Side-chain chemistry at a nanobody interface with a SprT family metalloprotease

The site on this target, a SprT family zinc-dependent metalloprotease from Pseudomonadaceae, posed a problem of mixed chemistry. Arginines, glutamines and an accessible strand backbone lay beside aromatic and aliphatic side chains, so a binder had to cover nonpolar surface while accommodating polar groups. Every structure and binding effect described here was computed, not measured.

Target sequence: MDRILARLEGCYQLAEQHFSRHFPRPDIELDLRGQRAGVAYLNQNLLRFNGQLYRDNADDFLLQTVPHEVAHLIAHQVYGARIRPHGREWQAVMTQLFQLPANRCHNYAVAKRRSTRYLYRCACPDHMHFTPQRHAWVRKGRQYQCRRCGDLLHFTGQQQALVV

Starting nanobody: QVQLQESGGGLVQPGGSLRLSCAASGFTVIDYKMSWVRQAPGEGREWVSDITGFVGTTYYADSVKGRFTIARDNVKNTLYLLMDSLKSDDTAVYYCARLNPDEDGQYVFAYWGQGTQVTVSS

This is the structural model for those sequences.
């Protein structure tokens, strides 16, 4: 957290110097999950970051992900709500203020994780792997269609651990 | 409130024809993927045919291809299954279903009718 706050403050000082105005600092949360590294909530002045991706990629996360999301907040506050999220305004903040590439997405190495998959089958020779969430929906009465043959999928009774 | 009601089943001789109807209420048939699914005595449910929403592309199980036709009437808000060249192994309860995609686009059989019995015997 402290390193994220330090990098964020540096970005804000560059923006305040460049635009000759004050920018309120956002609230920060490390509770974002999944594969997204961060999300900017423009109307709430809030940044949410993925704590796992930060721990796994700390130096690059501080270098690029923190300024990426700060640039969304700055561009919104300077140019208004009618701009495109990764449009010319955001790109200018990234390249001219932060002197960073204006890449829309950033790829991190995905940490290997064990996940349970539930095996489902129809009349096709192939079977499908359902996530725990989709399997729970089936246990509540949902019935899924096979994308290949159109038939109903049923649980085989088997599950396996997969590295994702 | 979504409701589906099948009709048009009955007893028919091999080689005969039937038209099944599925009256829909609470939604517009053209907006959704619709299916016919059948269940023979002592068997699981077997998919028979689909018609896609809007464009209306049709798909059939190999066991019925060339003999059955799925159709819809948007004015009557009704799904049909036209069955020709009926065989004894087409004997089943026939259900219509409305499908909804989940957030990943995987289709769910979301609503079912009560079914209509088709019996093919000499």

Numbering ran sequentially along each chain, without an antibody scheme. In the starting design, which was the first lead, CDR3 residues Tyr107 and Phe109 paired backbone to backbone with target Gln145 and Gln143, respectively.

Following p.Asp104Glu in CDR3, the binder was predicted to bind about as tightly as the current lead. Both acids formed a salt bridge with Arg134 on a target helix, suggesting that the extra methylene was tolerated but added nothing. Asp104 was kept.

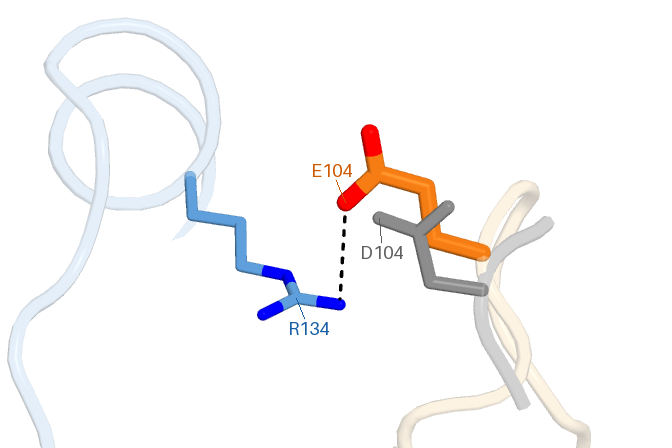
The p.Asp104Glu mutation beside target Arg134, with the old side chain gray, the new one orange and the target residue blue. These views use one predicted model apiece and draw its polar contacts as dashes; the description keeps to bonds found in a majority of the models.

All told, the CDR3 mutant with p.Val108Leu and p.Phe109Ser was expected to bind more weakly and was dropped. Val108 had rested against target Arg142 and Tyr144, while Phe109 covered target Gln143, Tyr144, Gln145 and Leu152. The mutant could not be placed reliably. Losing the ring was a plausible cause, although the two mutations were not separated.

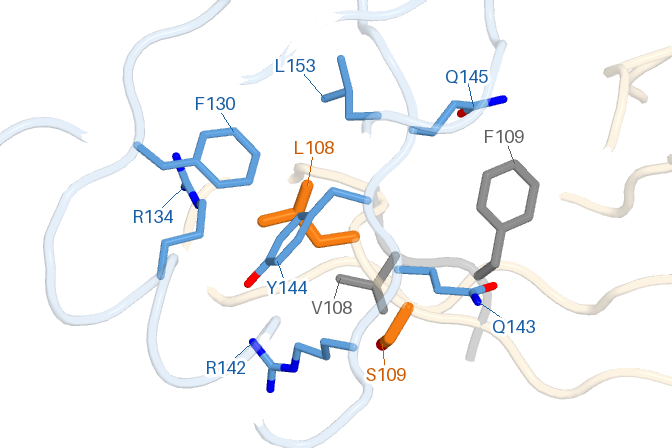
The p.Val108Leu and p.Phe109Ser mutant laid onto the earlier pose, near target Arg142 through Gln145.

With p.Pro101Lys and p.Gln106Leu in CDR3, the binder was predicted to associate more readily, and both mutations entered the current lead. Position 101 made no lasting target contact before or after. Gln106 had touched target Arg134 and Tyr144 and hydrogen bonded to the Gln145 backbone. Leucine gave up that bond but extended the packing to target Met128, Phe130 and Arg147. Wider nonpolar contact may have outweighed both that loss and the loss of a hydrogen bond from binder Trp112 to target Gln143, though this pair alone could not assign credit.

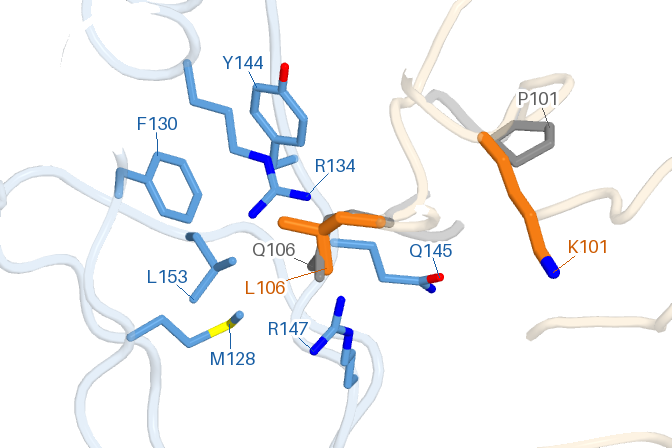
The p.Pro101Lys and p.Gln106Leu mutations with target Met128, Phe130, Arg134, Tyr144 and Arg147.

For p.Val55Glu in CDR2, computed binding improved, and this mutant became the current lead. Neither valine nor glutamate engaged the target steadily, so the contacts did not explain the gain.

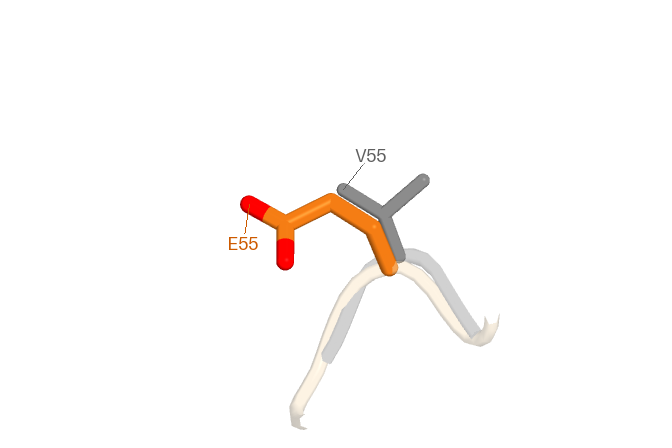
The p.Val55Glu mutation, with no target residue close enough to draw.

After p.Ser35Arg in CDR1, the binder was expected to bind far less tightly, so serine stayed. The small serine had only grazed target Gln145, and the mutant yielded no dependable bound structure. Arginine may have been too bulky for the space.

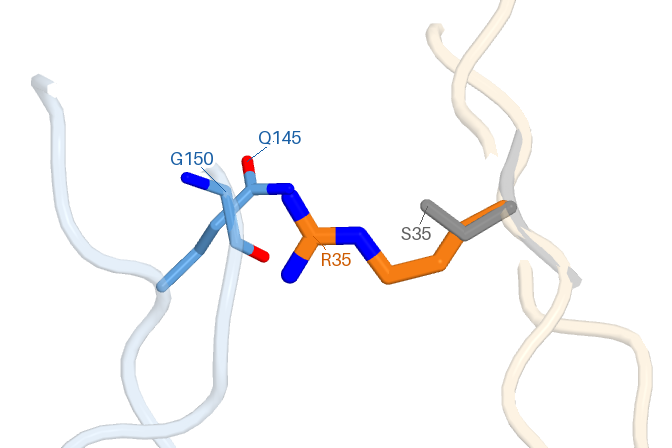
The p.Ser35Arg mutant laid onto the earlier pose, near target Gln145 and Gly150.

Taken together, p.Ser35Gly and p.Asp102Asn made predicted binding far weaker, and neither was retained. Glycine lost the light contact with target Gln145. In CDR3, Asp102 had formed a salt bridge with target Arg134 and both hydrogen bonded to and lain against Tyr144, whereas neutral asparagine merely brushed Arg142 and Tyr144. Binder Asp104 regained its bridge to Arg134, absent in the current lead, evidently without making up the loss. Either mutation could have been responsible.

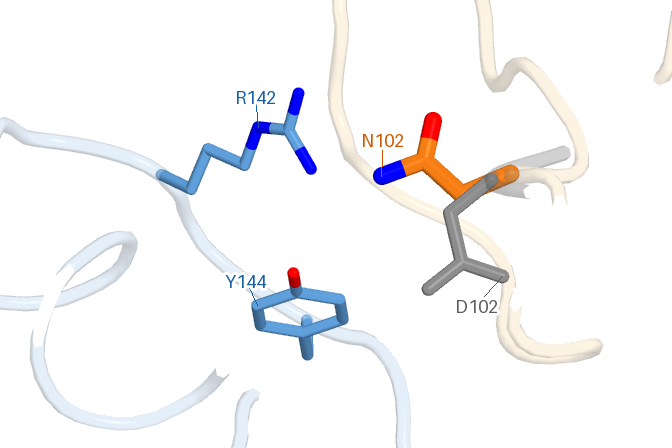
The p.Asp102Asn mutation near target Arg142 and Tyr144, with the old binder laid onto the new pose.

The mutant carrying p.Val108His and p.Phe109Ser was modelled as associating far less readily and was set aside. Two nonpolar side chains that had covered the target strand from Arg142 to Gln145 became polar, which probably undermined that packing. The new contacts were unknown because the pose was uncertain.

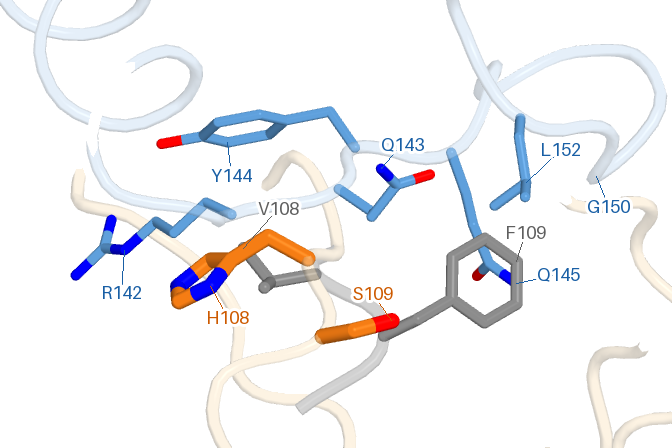
The p.Val108His and p.Phe109Ser mutations with target Arg142 through Gln145 and Leu152.

With p.Leu106Glu, predicted binding deteriorated relative to the current lead, which kept leucine. Glutamate still lay against target Tyr144 and Arg147 and formed a salt bridge with the latter, while binder Asp104 bridged to Arg134. However, position 106 lost its contacts with target Met128, Phe130 and Arg134, suggesting that nonpolar coverage was worth more here than added charge pairs.

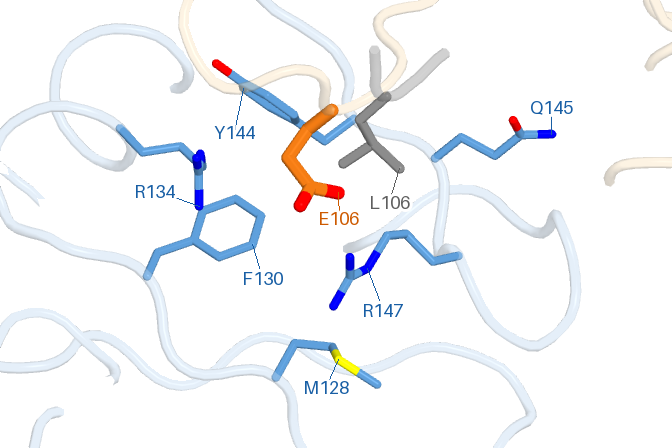
The p.Leu106Glu mutation among target Met128, Phe130, Arg134, Tyr144 and Arg147.

Following p.Asp102Gln and p.Glu103Asn in CDR3, the binder was expected to bind about as tightly as the current lead, which remained in place. Gln102 kept the packing against target Tyr144 but lost the hydrogen bond to it and the bridge to Arg134, and Asn103 lost a bridge to target Arg142. The pose shifted, with binder Asp104 gaining a bridge to Arg134 and a backbone hydrogen bond with target Arg147. Framework Arg45 traded contact with target Leu152 for a hydrogen bond to Gln143. These gains may have offset the losses.

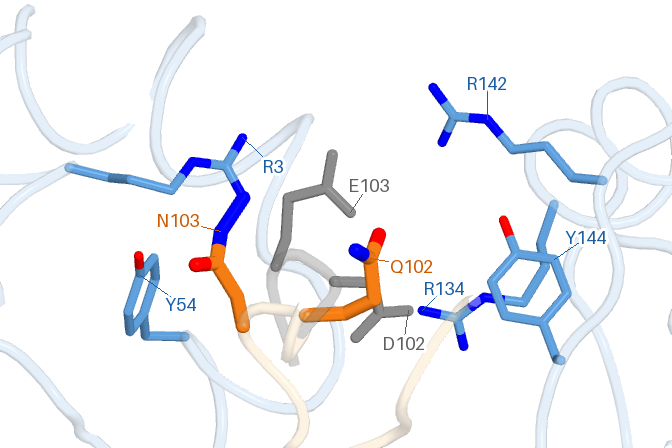
The p.Asp102Gln and p.Glu103Asn mutations near target Arg134, Arg142 and Tyr144, with the old binder laid onto the new pose.

Overall, the p.Phe109Asn mutant was computed to bind far more weakly and was discarded. No trustworthy pose emerged. This single mutation showed the importance of the side chain, presumably because a small amide could not replace a ring spanning target Gln143 through Gln145 and Leu152.

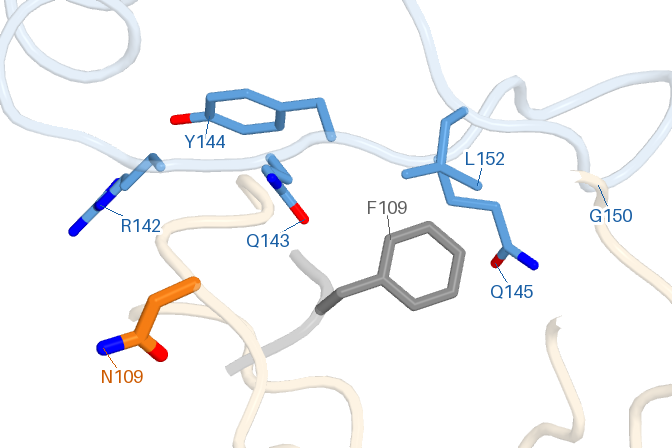
The p.Phe109Asn mutant laid onto the earlier pose, near target Gln143 through Gln145 and Leu152.

The CDR2 mutant p.Asp50Leu was predicted to associate far less readily and went no further. Aspartate had hydrogen bonded to target Gln145, which leucine only skimmed, possibly leaving that amide short of a partner. Binder Tyr107 gained packing against Gln145, while binder Arg45 lost contact with target Leu152.

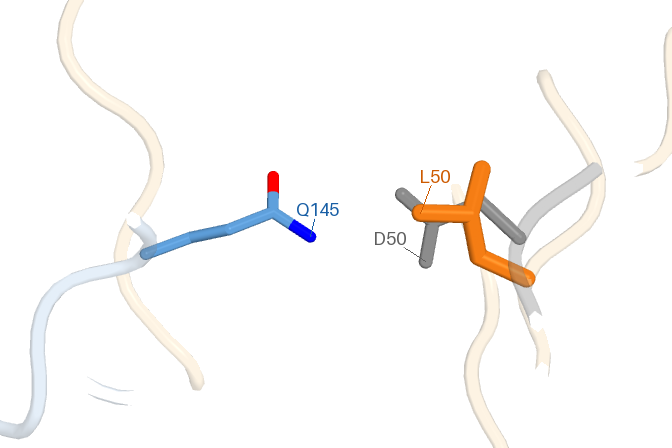
The p.Asp50Leu mutation beside target Gln145.

For p.Leu106Gly, modelled binding declined, and leucine again stayed. Glycine no longer reached target Met128 or Phe130 and made only glancing contacts with Glu29, Arg134, Tyr144 and Arg147. A new backbone hydrogen bond between binder Gly105 and target Arg147 apparently could not replace the missing side chain.

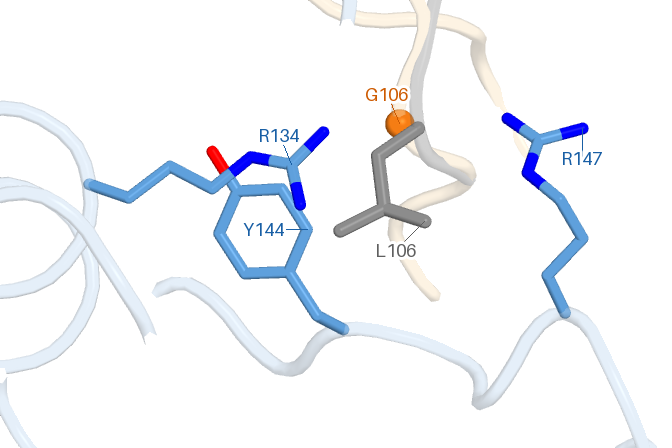
The p.Leu106Gly mutation near target Arg134, Tyr144 and Arg147, with the old binder laid onto the new pose.

After p.Val108Tyr, the binder was predicted to bind more tightly and became the current lead. Tyrosine lay against the same target residues as valine, Arg142 and Tyr144. Its broad ring may have better suited the flat guanidinium and aromatic groups, although no new partner accounted for the gain.

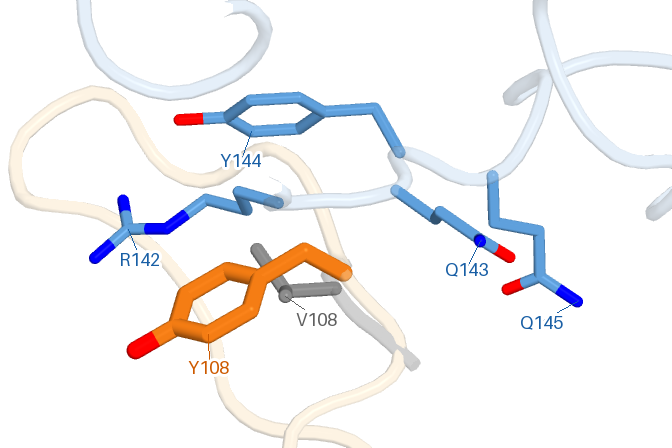
The p.Val108Tyr mutation beside target Arg142 through Gln145.

On balance, the p.Leu106Gln mutant was expected to bind more weakly and was not adopted. Glutamine hydrogen bonded to target Arg147 and the Gln145 backbone but lost Met128 and Phe130. Elsewhere, binder Asp104 bridged to target Arg134 and binder Trp112 met target Leu152. This reversion isolated position 106 and supported a contribution from leucine to the earlier paired gain.

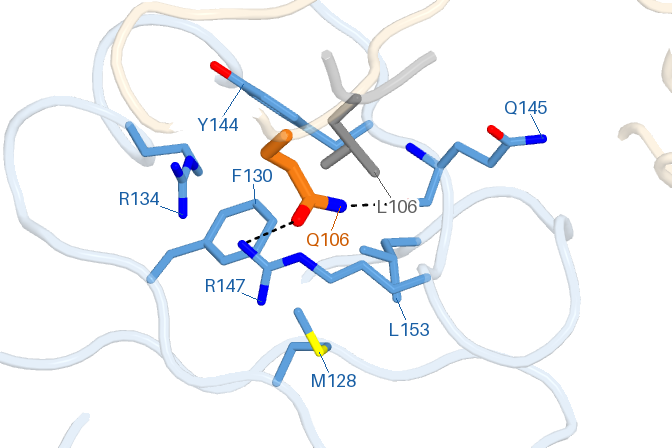
The p.Leu106Gln mutation among target Met128, Phe130, Arg134, Tyr144, Gln145 and Arg147.

With p.Tyr107His and p.Phe109Asn, the binder was computed to associate far less readily, and the current lead stood. Both positions kept their backbone hydrogen bonds to the target strand, but the ring's packing at 109 vanished. Framework Arg45 also lost target Leu152, and framework Trp47 lost its backbone hydrogen bond with target Asp151. Strand pairing alone thus seemed insufficient, while the effect of histidine remained unresolved.

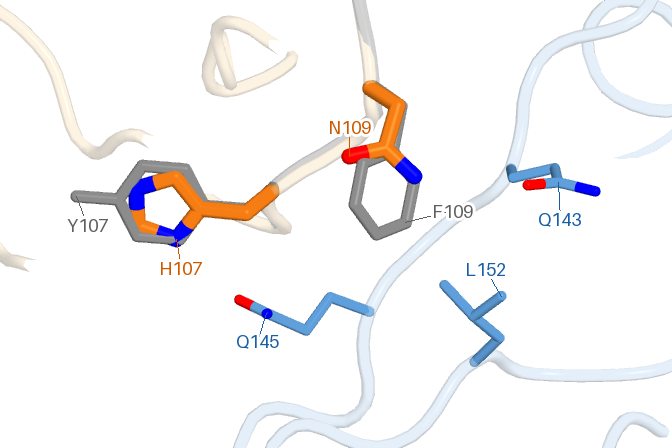
The p.Tyr107His and p.Phe109Asn mutations near target Gln143, Gln145 and Leu152, with the old binder laid onto the new pose.

For p.Phe109Asp, predicted binding deteriorated greatly, so phenylalanine was kept. The mutant had no credible placement. Aspartate probably both removed the ring's packing and brought a charge close to nonpolar target Leu152.

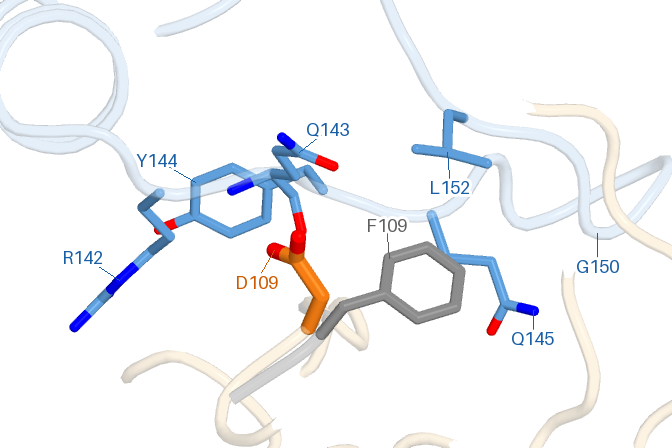
The p.Phe109Asp mutant laid onto the earlier pose, near target Gln143 through Gln145 and Leu152.

The best design overall combined p.Val55Glu, p.Pro101Lys, p.Gln106Leu and p.Val108Tyr. It was predicted to bind far better than the starting nanobody, with a confidently modelled interface.

Final sequence: QVQLQESGGGLVQPGGSLRLSCAASGFTVIDYKMSWVRQAPGEGREWVSDITGFEGTTYYADSVKGRFTIARDNVKNTLYLLMDSLKSDDTAVYYCARLNKDEDGLYYFAYWGQGTQVTVSS

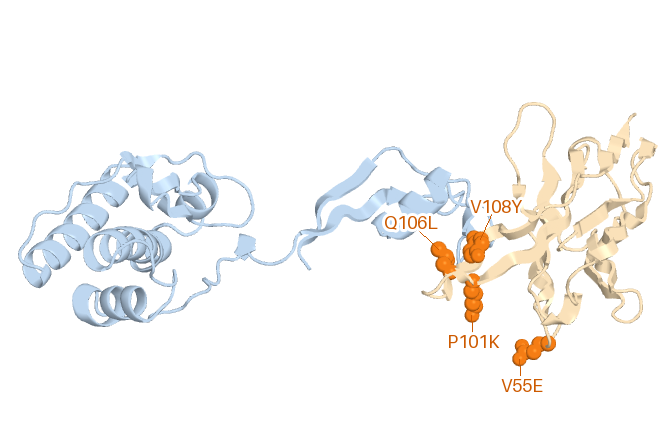
The final complex, with the target pale blue, the binder pale orange and side chains differing from the start as orange spheres.

The predictions favored a CDR3 paired with the target strand through the backbones of positions 107 and 109, reinforced by nonpolar and aromatic side chains. These were leucine at 106 reaching target Met128 and Phe130, tyrosine at 108 against Arg142 and Tyr144, and phenylalanine at 109 over the strand and Leu152. They also favored a polar partner for target Gln145 at binder position 50. Binder Lys33 and Leu99 met that same glutamine, and framework Arg45 and Trp47 covered the target loop from Cys149 to Leu152, but none of these four was varied. Binder Asp102 engaged target Arg134 and Tyr144, though its charge was dispensable in one shifted pose. The benefit of binder Glu55 stayed unexplained, and Lys101 was never tested alone.

The predictions argued against small polar or charged residues at binder position 109, leucine at 50 and arginine at 35. They also disfavored glycine, glutamine or glutamate at 106, even when new hydrogen bonds or salt bridges came in exchange.